# Designing a nanobody against a bacterial RNA-binding protein

The target is a bacterial RNA-binding protein, or possibly one domain of it: MYTLEYMTNKRKGERVDILLKKLQIVKSREKAKHACENGRVFVNDTRVKASRIVNSGDTIRLTLNQKDVLYEIIDIPELKNIKKSDVMKYYKIVGENE

The starting nanobody, numbered sequentially like the target: QVKLEESGGGSVQAGGSLRLSCAASGHTGSFDWAGWFRQVPGKEREGVARILRKFGHPWYADSVRDRFTISQDNAKNTVYLQMNSLKLEDTAIYYCTLRPAPDEDDPSTDAVWGQGTQVTVSS

Predicted starting complex, target first:
């Protein structure tokens, strides 16, 4: 009988507040949490809390600093720190307003 | 109180085109997206296209992708559905709707619906 760990080889998602910070879309996790609390973060067109798990292929809409941006998540980074030059491996911008 | 007035339906031969319009009156600022649904009698209403009003970013059902185009004119508070290369299976009552984005803790929404406009595609 295989262990549960062996049988759960599934793709990991990431909390939206952490992901936004990792991808340098926002400057801090606290700012990402605040955006969620103020109803400015949507995943797959649903308003979400900071704890919402985001997976590859999801869209994030963020209203911040007079700008609305729609992101498509390509992949979830495993590393805590990503070079700014590498962030575009993980998402693309599919809509902008202003 | 928001009202939606649909127009542009009618009969057309397969391969033809129609353009639906949906004019909104009243205060629409609380609605994140506008969309079109359709219903064949005896079946459930299905989504056809929607647009995030602030971005102009569209989504389409797979069955209509590349044939239909949703657009908007914010000055006229109107959303459009350009339907090209119409097929027999596109025959339905088409409904315009406005609604806020759902909340994950409360997925119900206060959608506003038009009365519907008939589109009939014949061979």
């Amino acid at each position: 009988m295989y262990t549960l760990e062996y049988m759960t080889n599934k793709r990991k998602g990431e909390r939206v507040d952490i992901l936004l910070k990792k991808l340098q879309i926002v400057k801090s996790r606290e700012k990402a949490k605040h955006a969620c609390e103020n109803g400015r973060v949507f995943v797959n067109d649903t308003r979400v809390k900071a704890s919402r798990i985001v997976n590859s292929g999801d869209t994030i809409r963020l209203t911040l600093n007079q700008k609305d941006v729609l992101y498509e998540i390509i992949d979830i980074p495993e590393l805590k720190n990503i070079k700014k030059s590498d962030v575009m491996k993980y998402y693309k911008i599919v809509g902008e307003n202003e | 109180q928001v009202k939606l007035e649909e127009s542009g339906g009618g009969s057309v031969q397969a391969g033809g085109s129609l353009r639906l319009s949906c004019a909104a009156s009243g205060h629409t600022g609380s609605f994140d997206w506008a969309g079109w649904f359709r219903q064949v009698p005896g079946k459930e209403r299905e989504g056809v296209a929607r647009i995030l009003r602030k971005f102009g970013h569209p989504w389409y059902a797979d069955s209509v992708r590349d044939r239909f185009t949703i657009s908007q004119d914010n000055a006229k508070n109107t959303v459009y559905l350009q339907m090209n290369s119409l097929k027999l299976e596109d025959t339905a009552i088409y409904y315009c709707t406005l609604r806020p984005a759902p909340d994950e803790d409360d997925p119900s929404t206060d959608a506003v619906w038009g009365q519907g406009t008939q589109v009939t595609v014949s061979s």

Every structure here is a computer model, and every binding outcome is a prediction rather than a measurement.

## Round 1

Q: The binder's H57, in CDR2, packs against target L70 and V94 and hydrogen-bonds to the V94 backbone. Its R99, in CDR3, has no steady contact. What do H57Y and R99A do together?

A: They give a predicted gain, and this design becomes the current lead. Y57 gives up the hydrogen bond but adds packing on target T59, while A99 stays out of contact. The larger ring plausibly covers these strand residues better, though either swap could be responsible.

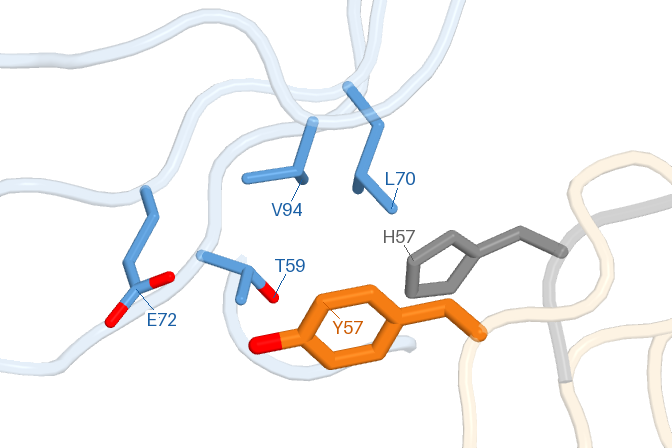
H57Y is shown with target T59, L70, E72 and V94, with the old side chain gray, the new one orange and target residues blue. Only one of the repeated predictions is pictured each time, with dashes for its possible hydrogen bonds; the text follows the consensus of the predictions, so the two can differ.

## Round 2

Q: In CDR2, K54 forms a salt bridge with target D68 and touches N97. In CDR3, E104 lies along target R47, V48 and K49 and forms a salt bridge with R52. What follows from K54Y with E104Q?

A: A large predicted loss follows, and no reliable bound arrangement emerges. Each swap removes a charge that had an opposite partner on the target, which may explain the result, but their effects cannot be separated.

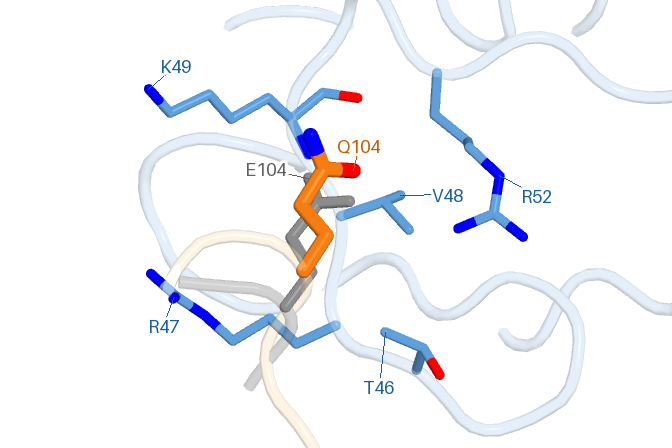
E104Q is shown with target T46, R47, V48, K49 and R52.

## Round 3

Q: In CDR3, A101 rests on target F42, while P102 packs on T46 and pairs backbone to backbone with R47. How does the binder fare with A101N and P102V?

A: The pair is computed to be unfavorable. The old contacts survive, N101 also reaches target D45, and V102 adds a backbone hydrogen bond to D45. Losing proline's rigidity, or placing a polar amide against an aromatic ring, may outweigh these additions.

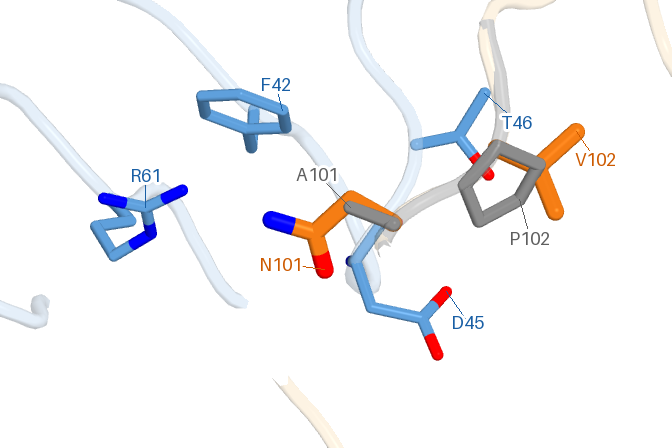
P102V and A101N are shown with target F42, D45, T46 and R61.

## Round 4

Q: The binder's W33, in CDR1, has no steady contact, and A101 still rests on target F42. What happens with W33I and A101P?

A: The result is a predicted gain, and both swaps join the current lead. I33 only grazes target D45, and P101 keeps the F42 contact. The contacts do not explain the gain. Consecutive prolines may stiffen CDR3 in a useful shape, or removing the bulky tryptophan may help the loops settle.

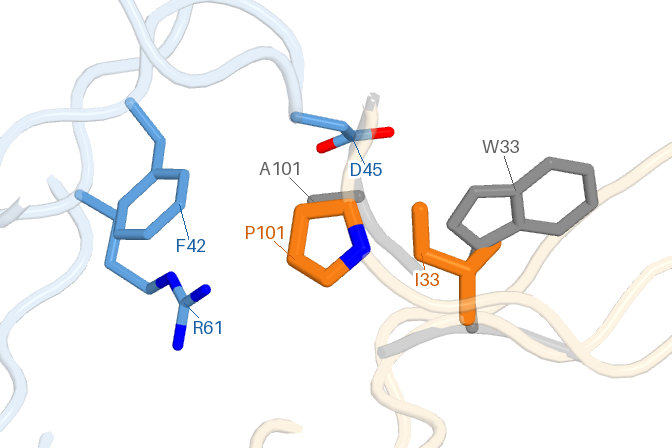
A101P and W33I are shown with target F42, D45 and R61.

## Round 5

Q: F55, in CDR2, packs against target R61, D68, L70, G95 and E96. D105, in CDR3, forms a salt bridge with target K49. What comes of F55E with D105W?

A: This is computed to be strongly unfavorable, and the model cannot place the binder with confidence. Glutamate would replace a broad hydrophobic ring with a negative charge near the target's acidic D68 and E96, while tryptophan cannot neutralize K49. Either could be costly.

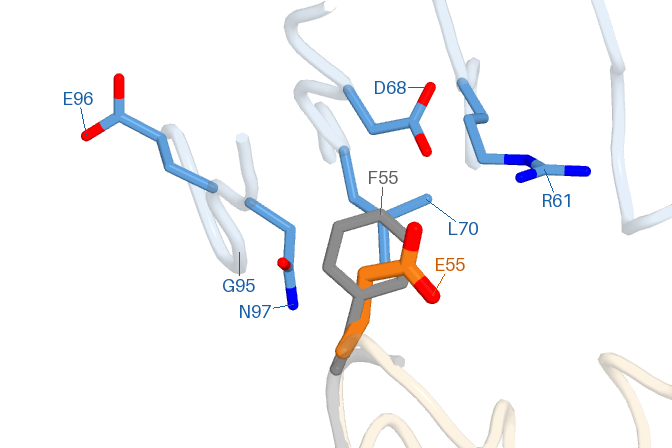
F55E is laid onto the current lead's pose, with target R61, D68, L70, G95, E96 and N97.

## Round 6

Q: The binder's E104 and D105 form salt bridges with target R52 and K49, respectively, and E104 also hydrogen-bonds to the K49 backbone. What is the effect of E104F with D105E?

A: The effect is a predicted loss. F104 keeps the backbone bond to target R47 and packs along R47, V48 and K49, but the bonds to R52 and K49 disappear. E105, though still acidic, makes no steady contact. This basic loop seems to prefer precisely placed charges to extra packing.

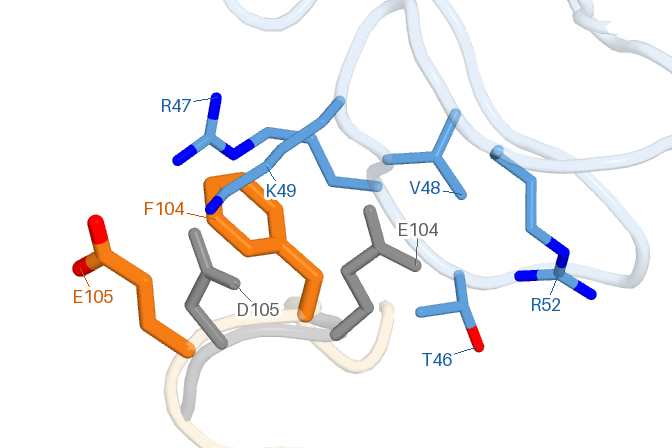
E104F and D105E are shown with target T46, R47, V48, K49 and R52.

## Round 7

Q: The binder's P102 packs on target T46 and shares a backbone hydrogen bond with R47. What does P102Y do alone?

A: It is computed to be unfavorable. Y102 keeps these contacts and, like valine earlier, adds a backbone bond to target D45, using an amide hydrogen that proline lacks. The contacts therefore do not account for the loss. Proline's likely contribution is to hold the loop in shape.

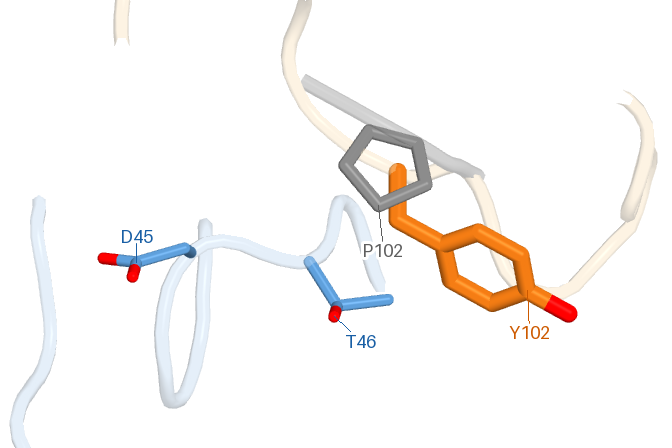
P102Y is shown with target D45 and T46.

## Round 8

Q: In CDR1, D32 forms a salt bridge with target R61. In CDR2, L52 packs on target D45 and L70. Where do D32F and L52D take the design?

A: They take it to a predicted loss. F32 finds no steady partner, and D52 gives up leucine's packing while sitting close to the like charge of target D45. Both the abandoned arginine and the repulsion between acids are plausible causes.

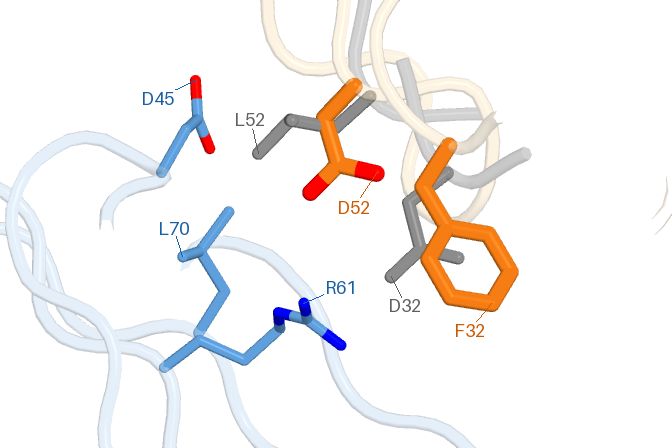
L52D and D32F are shown with target D45, R61 and L70.

## Round 9

Q: The binder's I33 brushes target D45, and D103, in CDR3, packs against target R47 and forms a salt bridge with it. How do I33T and D103L turn out?

A: They bring a large predicted loss. T33 has no steady contact, and L103 still packs on R47 but cannot pair with its charge. The missing salt bridge is the visible cost, although threonine might also disturb the binder's own packing.

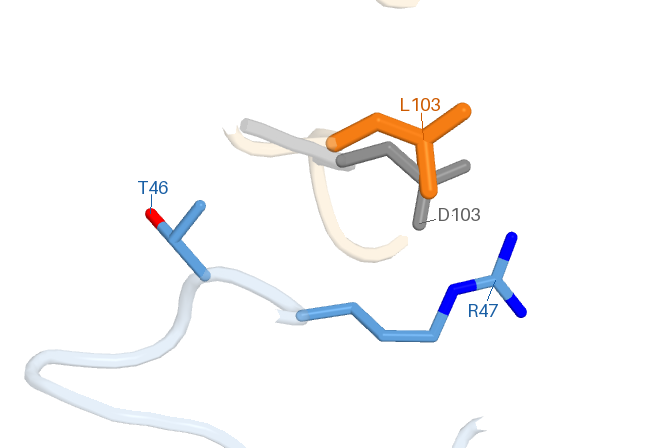
D103L is shown with target T46 and R47.

## Round 10

Q: Suppose the binder keeps I33, and only D103, the salt-bridge partner of target R47, changes. What does D103L do by itself?

A: It gives a predicted loss, less severe than the pair's. L103 again keeps the packing without the salt bridge, suggesting that the charge is useful here. The comparison also implies that I33T added to the previous loss, despite how little that position touches the target.

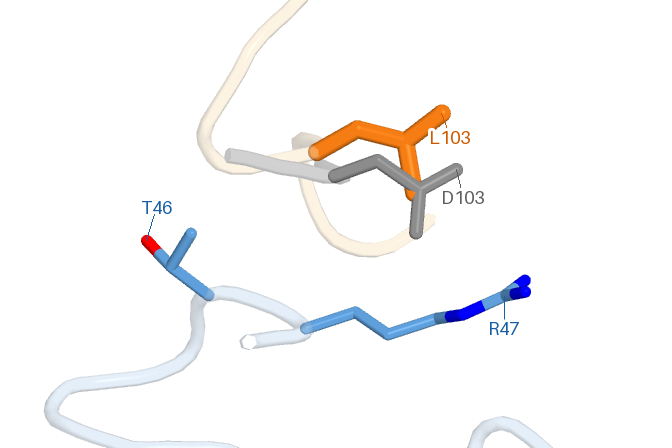
D103L is shown with target T46 and R47.

## Round 11

Q: The binder's D32 still pairs its charge with target R61. What happens with D32Q?

A: The swap is computed to be favorable and is carried into the current lead. Q32 hydrogen-bonds to R61. Nearby, binder R50 gains packing on target D45 and a hydrogen bond to the N44 backbone, and binder K54 no longer sits close to the like charge of R61. The longer, neutral side chain may let CDR2 seat better while keeping the arginine engaged.

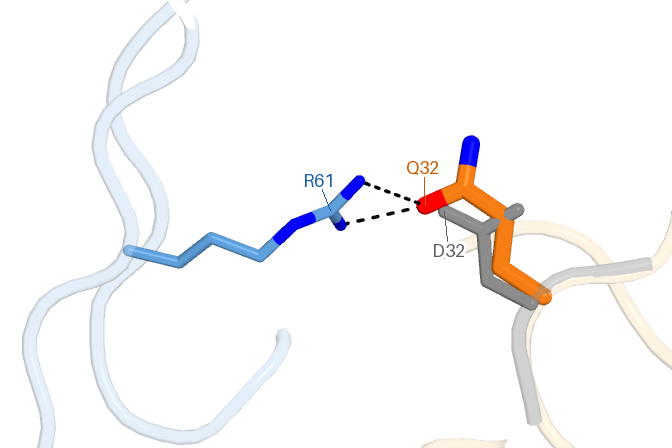
D32Q is shown with target R61.

## Round 12

Q: The binder's K54 packs on target D68 and N97, with a salt bridge to the former and a hydrogen bond to the latter. P102 still lies against target T46 and R47. What do K54R and P102G yield?

A: They yield a large predicted loss. R54 keeps the salt bridge but approaches the positive charge of target R61. G102 bonds to the D45 and R47 backbones but loses the T46 packing, and binder R50 loses its newly gained contacts. Repulsion and a more flexible CDR3 could both contribute.

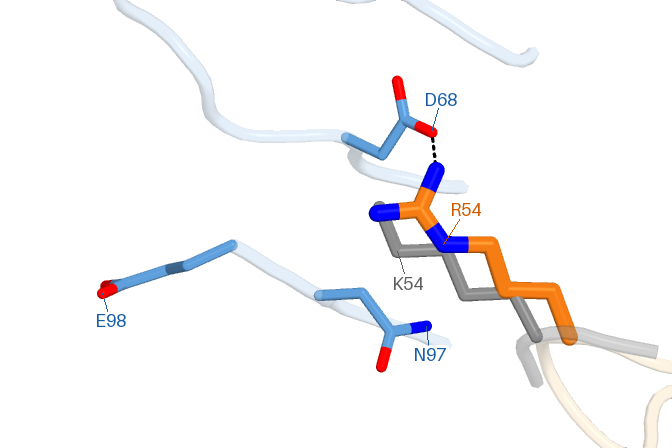
K54R is shown with target D68, N97 and E98.

## Round 13

Q: The binder's I33 lightly touches target D45. Y57 packs on target T59, L70 and V94, and in the current lead also hydrogen-bonds to E72. What changes with I33L and Y57F?

A: Predicted binding is about the same, so the current lead stays. L33 packs on D45, and F57 keeps the ring's packing without the bond to E72. The ring probably matters more than its hydroxyl, unless a small benefit from one swap hides a cost from the other.

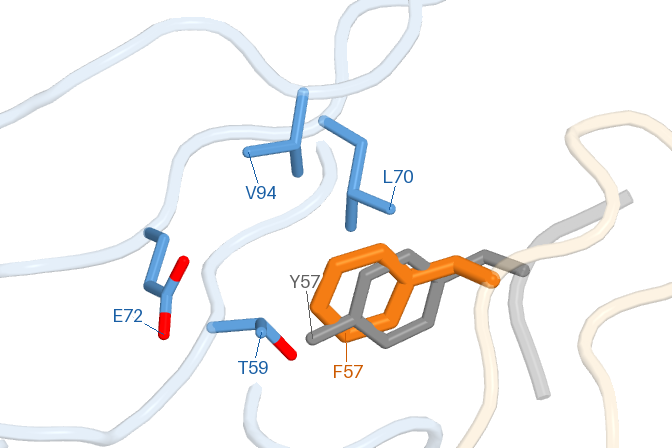
Y57F is shown with target T59, L70, E72 and V94.

## Round 14

Q: K54 ties the binder to target D68 and N97, while D103 now only skims target T46 and R47. How does K54Y fare alongside D103E?

A: The combination is computed to be strongly unfavorable. E103 makes a salt bridge with R47, but Y54 keeps only the packing on D68 and N97, losing its polar bonds. Binder R50 also loses contacts with target N44 and D45. The missing lysine charge is a likely cause, though D103E may share the blame.

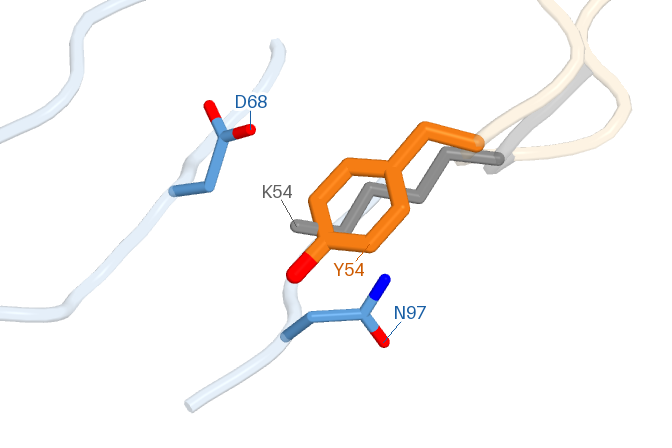
K54Y is shown with target D68 and N97.

## Round 15

Q: In the current lead, the binder's L52 packs on target L70. What does L52Y do?

A: It produces a predicted loss. Y52 packs on target R61 and hydrogen-bonds to D68, but leaves L70. A compact hydrophobic side chain seems to suit this spot better than a larger ring with new partners, which also fits the earlier result with aspartate.

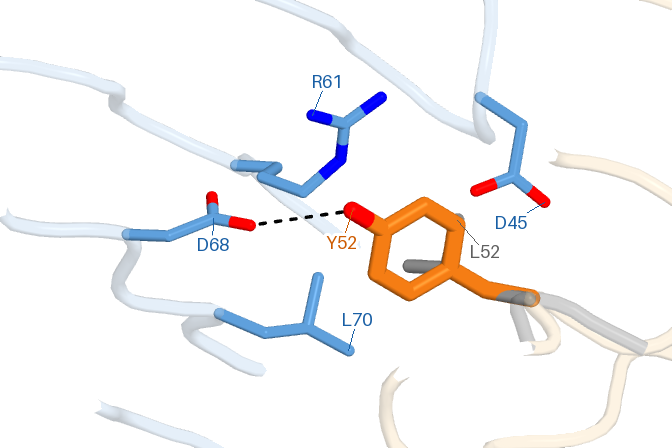
L52Y is shown with target D45, R61, D68 and L70.

## Round 16

Q: The binder's K54 and E104 hold salt bridges to target D68 and R52, respectively, along with neighboring packing and hydrogen bonds. What comes of K54G with E104S?

A: The outcome is a large predicted loss, with no dependable model of the complex. Glycine and serine have neither the charge nor the reach of the residues they replace. As in round 2, changing both positions probably releases CDR2 and CDR3 together.

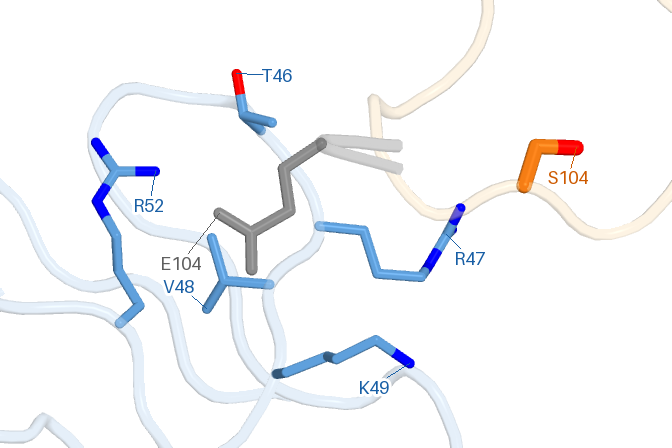
E104S is laid onto the current lead's pose, with target T46, R47, V48, K49 and R52.

## Round 17

Q: The binder's Y57 covers target T59, L70 and V94 and bonds to E72, while D103 makes only glancing contact with T46 and R47. What about Y57V with D103E?

A: A large predicted loss results. E103 again forms a salt bridge with target R47, but V57 reaches only L70. Valine is probably too small to cover the patch. Still, D103E appears in both this round and round 14, so it cannot be assumed harmless.

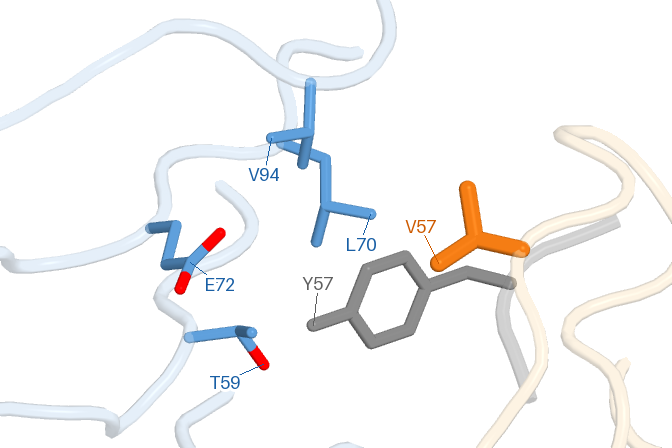
Y57V is shown with target T59, L70, E72 and V94.

## Round 18

Q: The binder's Y57 still lies across target T59, L70 and V94, with its hydroxyl on E72. What does Y57P do alone?

A: It is computed to be strongly unfavorable, and no convincing binding position is found. Proline lacks the broad aromatic face and restricts the backbone, so it may both uncover the patch and bend CDR2.

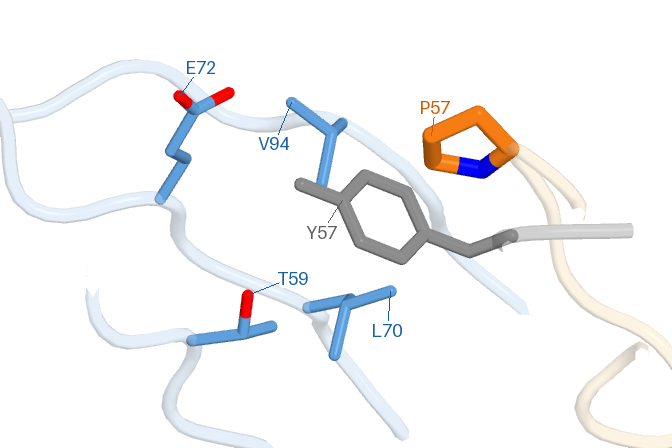
Y57P is shown with target T59, L70, E72 and V94.

## The best design

The design from round 11 is the best overall, carrying D32Q, W33I, H57Y, R99A and A101P. It shows a large predicted gain over the start, and its modeled interface is moderately confident.

Its sequence: QVKLEESGGGSVQAGGSLRLSCAASGHTGSFQIAGWFRQVPGKEREGVARILRKFGYPWYADSVRDRFTISQDNAKNTVYLQMNSLKLEDTAIYYCTLAPPPDEDDPSTDAVWGQGTQVTVSS

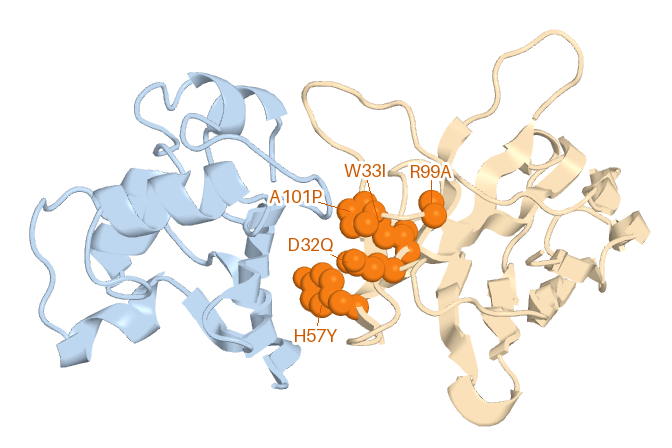
The whole final complex is shown with the target pale blue, the binder pale orange and side chains that differ from the start as orange spheres.

## What this target wants

On the target's strands, the predictions favor hydrophobic cover from CDR2: an aromatic ring at binder position 57 over T59, L70 and V94, with F55 and a compact L52 also against L70. They favor keeping binder K54 opposite target D68, although it never changes alone, and glutamine at binder position 32 for target R61. Binder R50, never varied, pairs with target D45.

Along the target's basic loop, they favor a rigid, acidic CDR3. Binder P101 rests on target F42, P102 and E104 pair with the R47 backbone, and E104 and D105 meet R52 and K49. Aspartate is preferred to leucine at binder position 103, and isoleucine or leucine to threonine at 33.

The predictions argue against replacing the binder's P102, shrinking its ring at 57, putting tyrosine at 52, stripping the charges from 54 and 104, or placing like charges together. Extra contacts alone are a poor guide, since several designs add them and still lose predicted binding.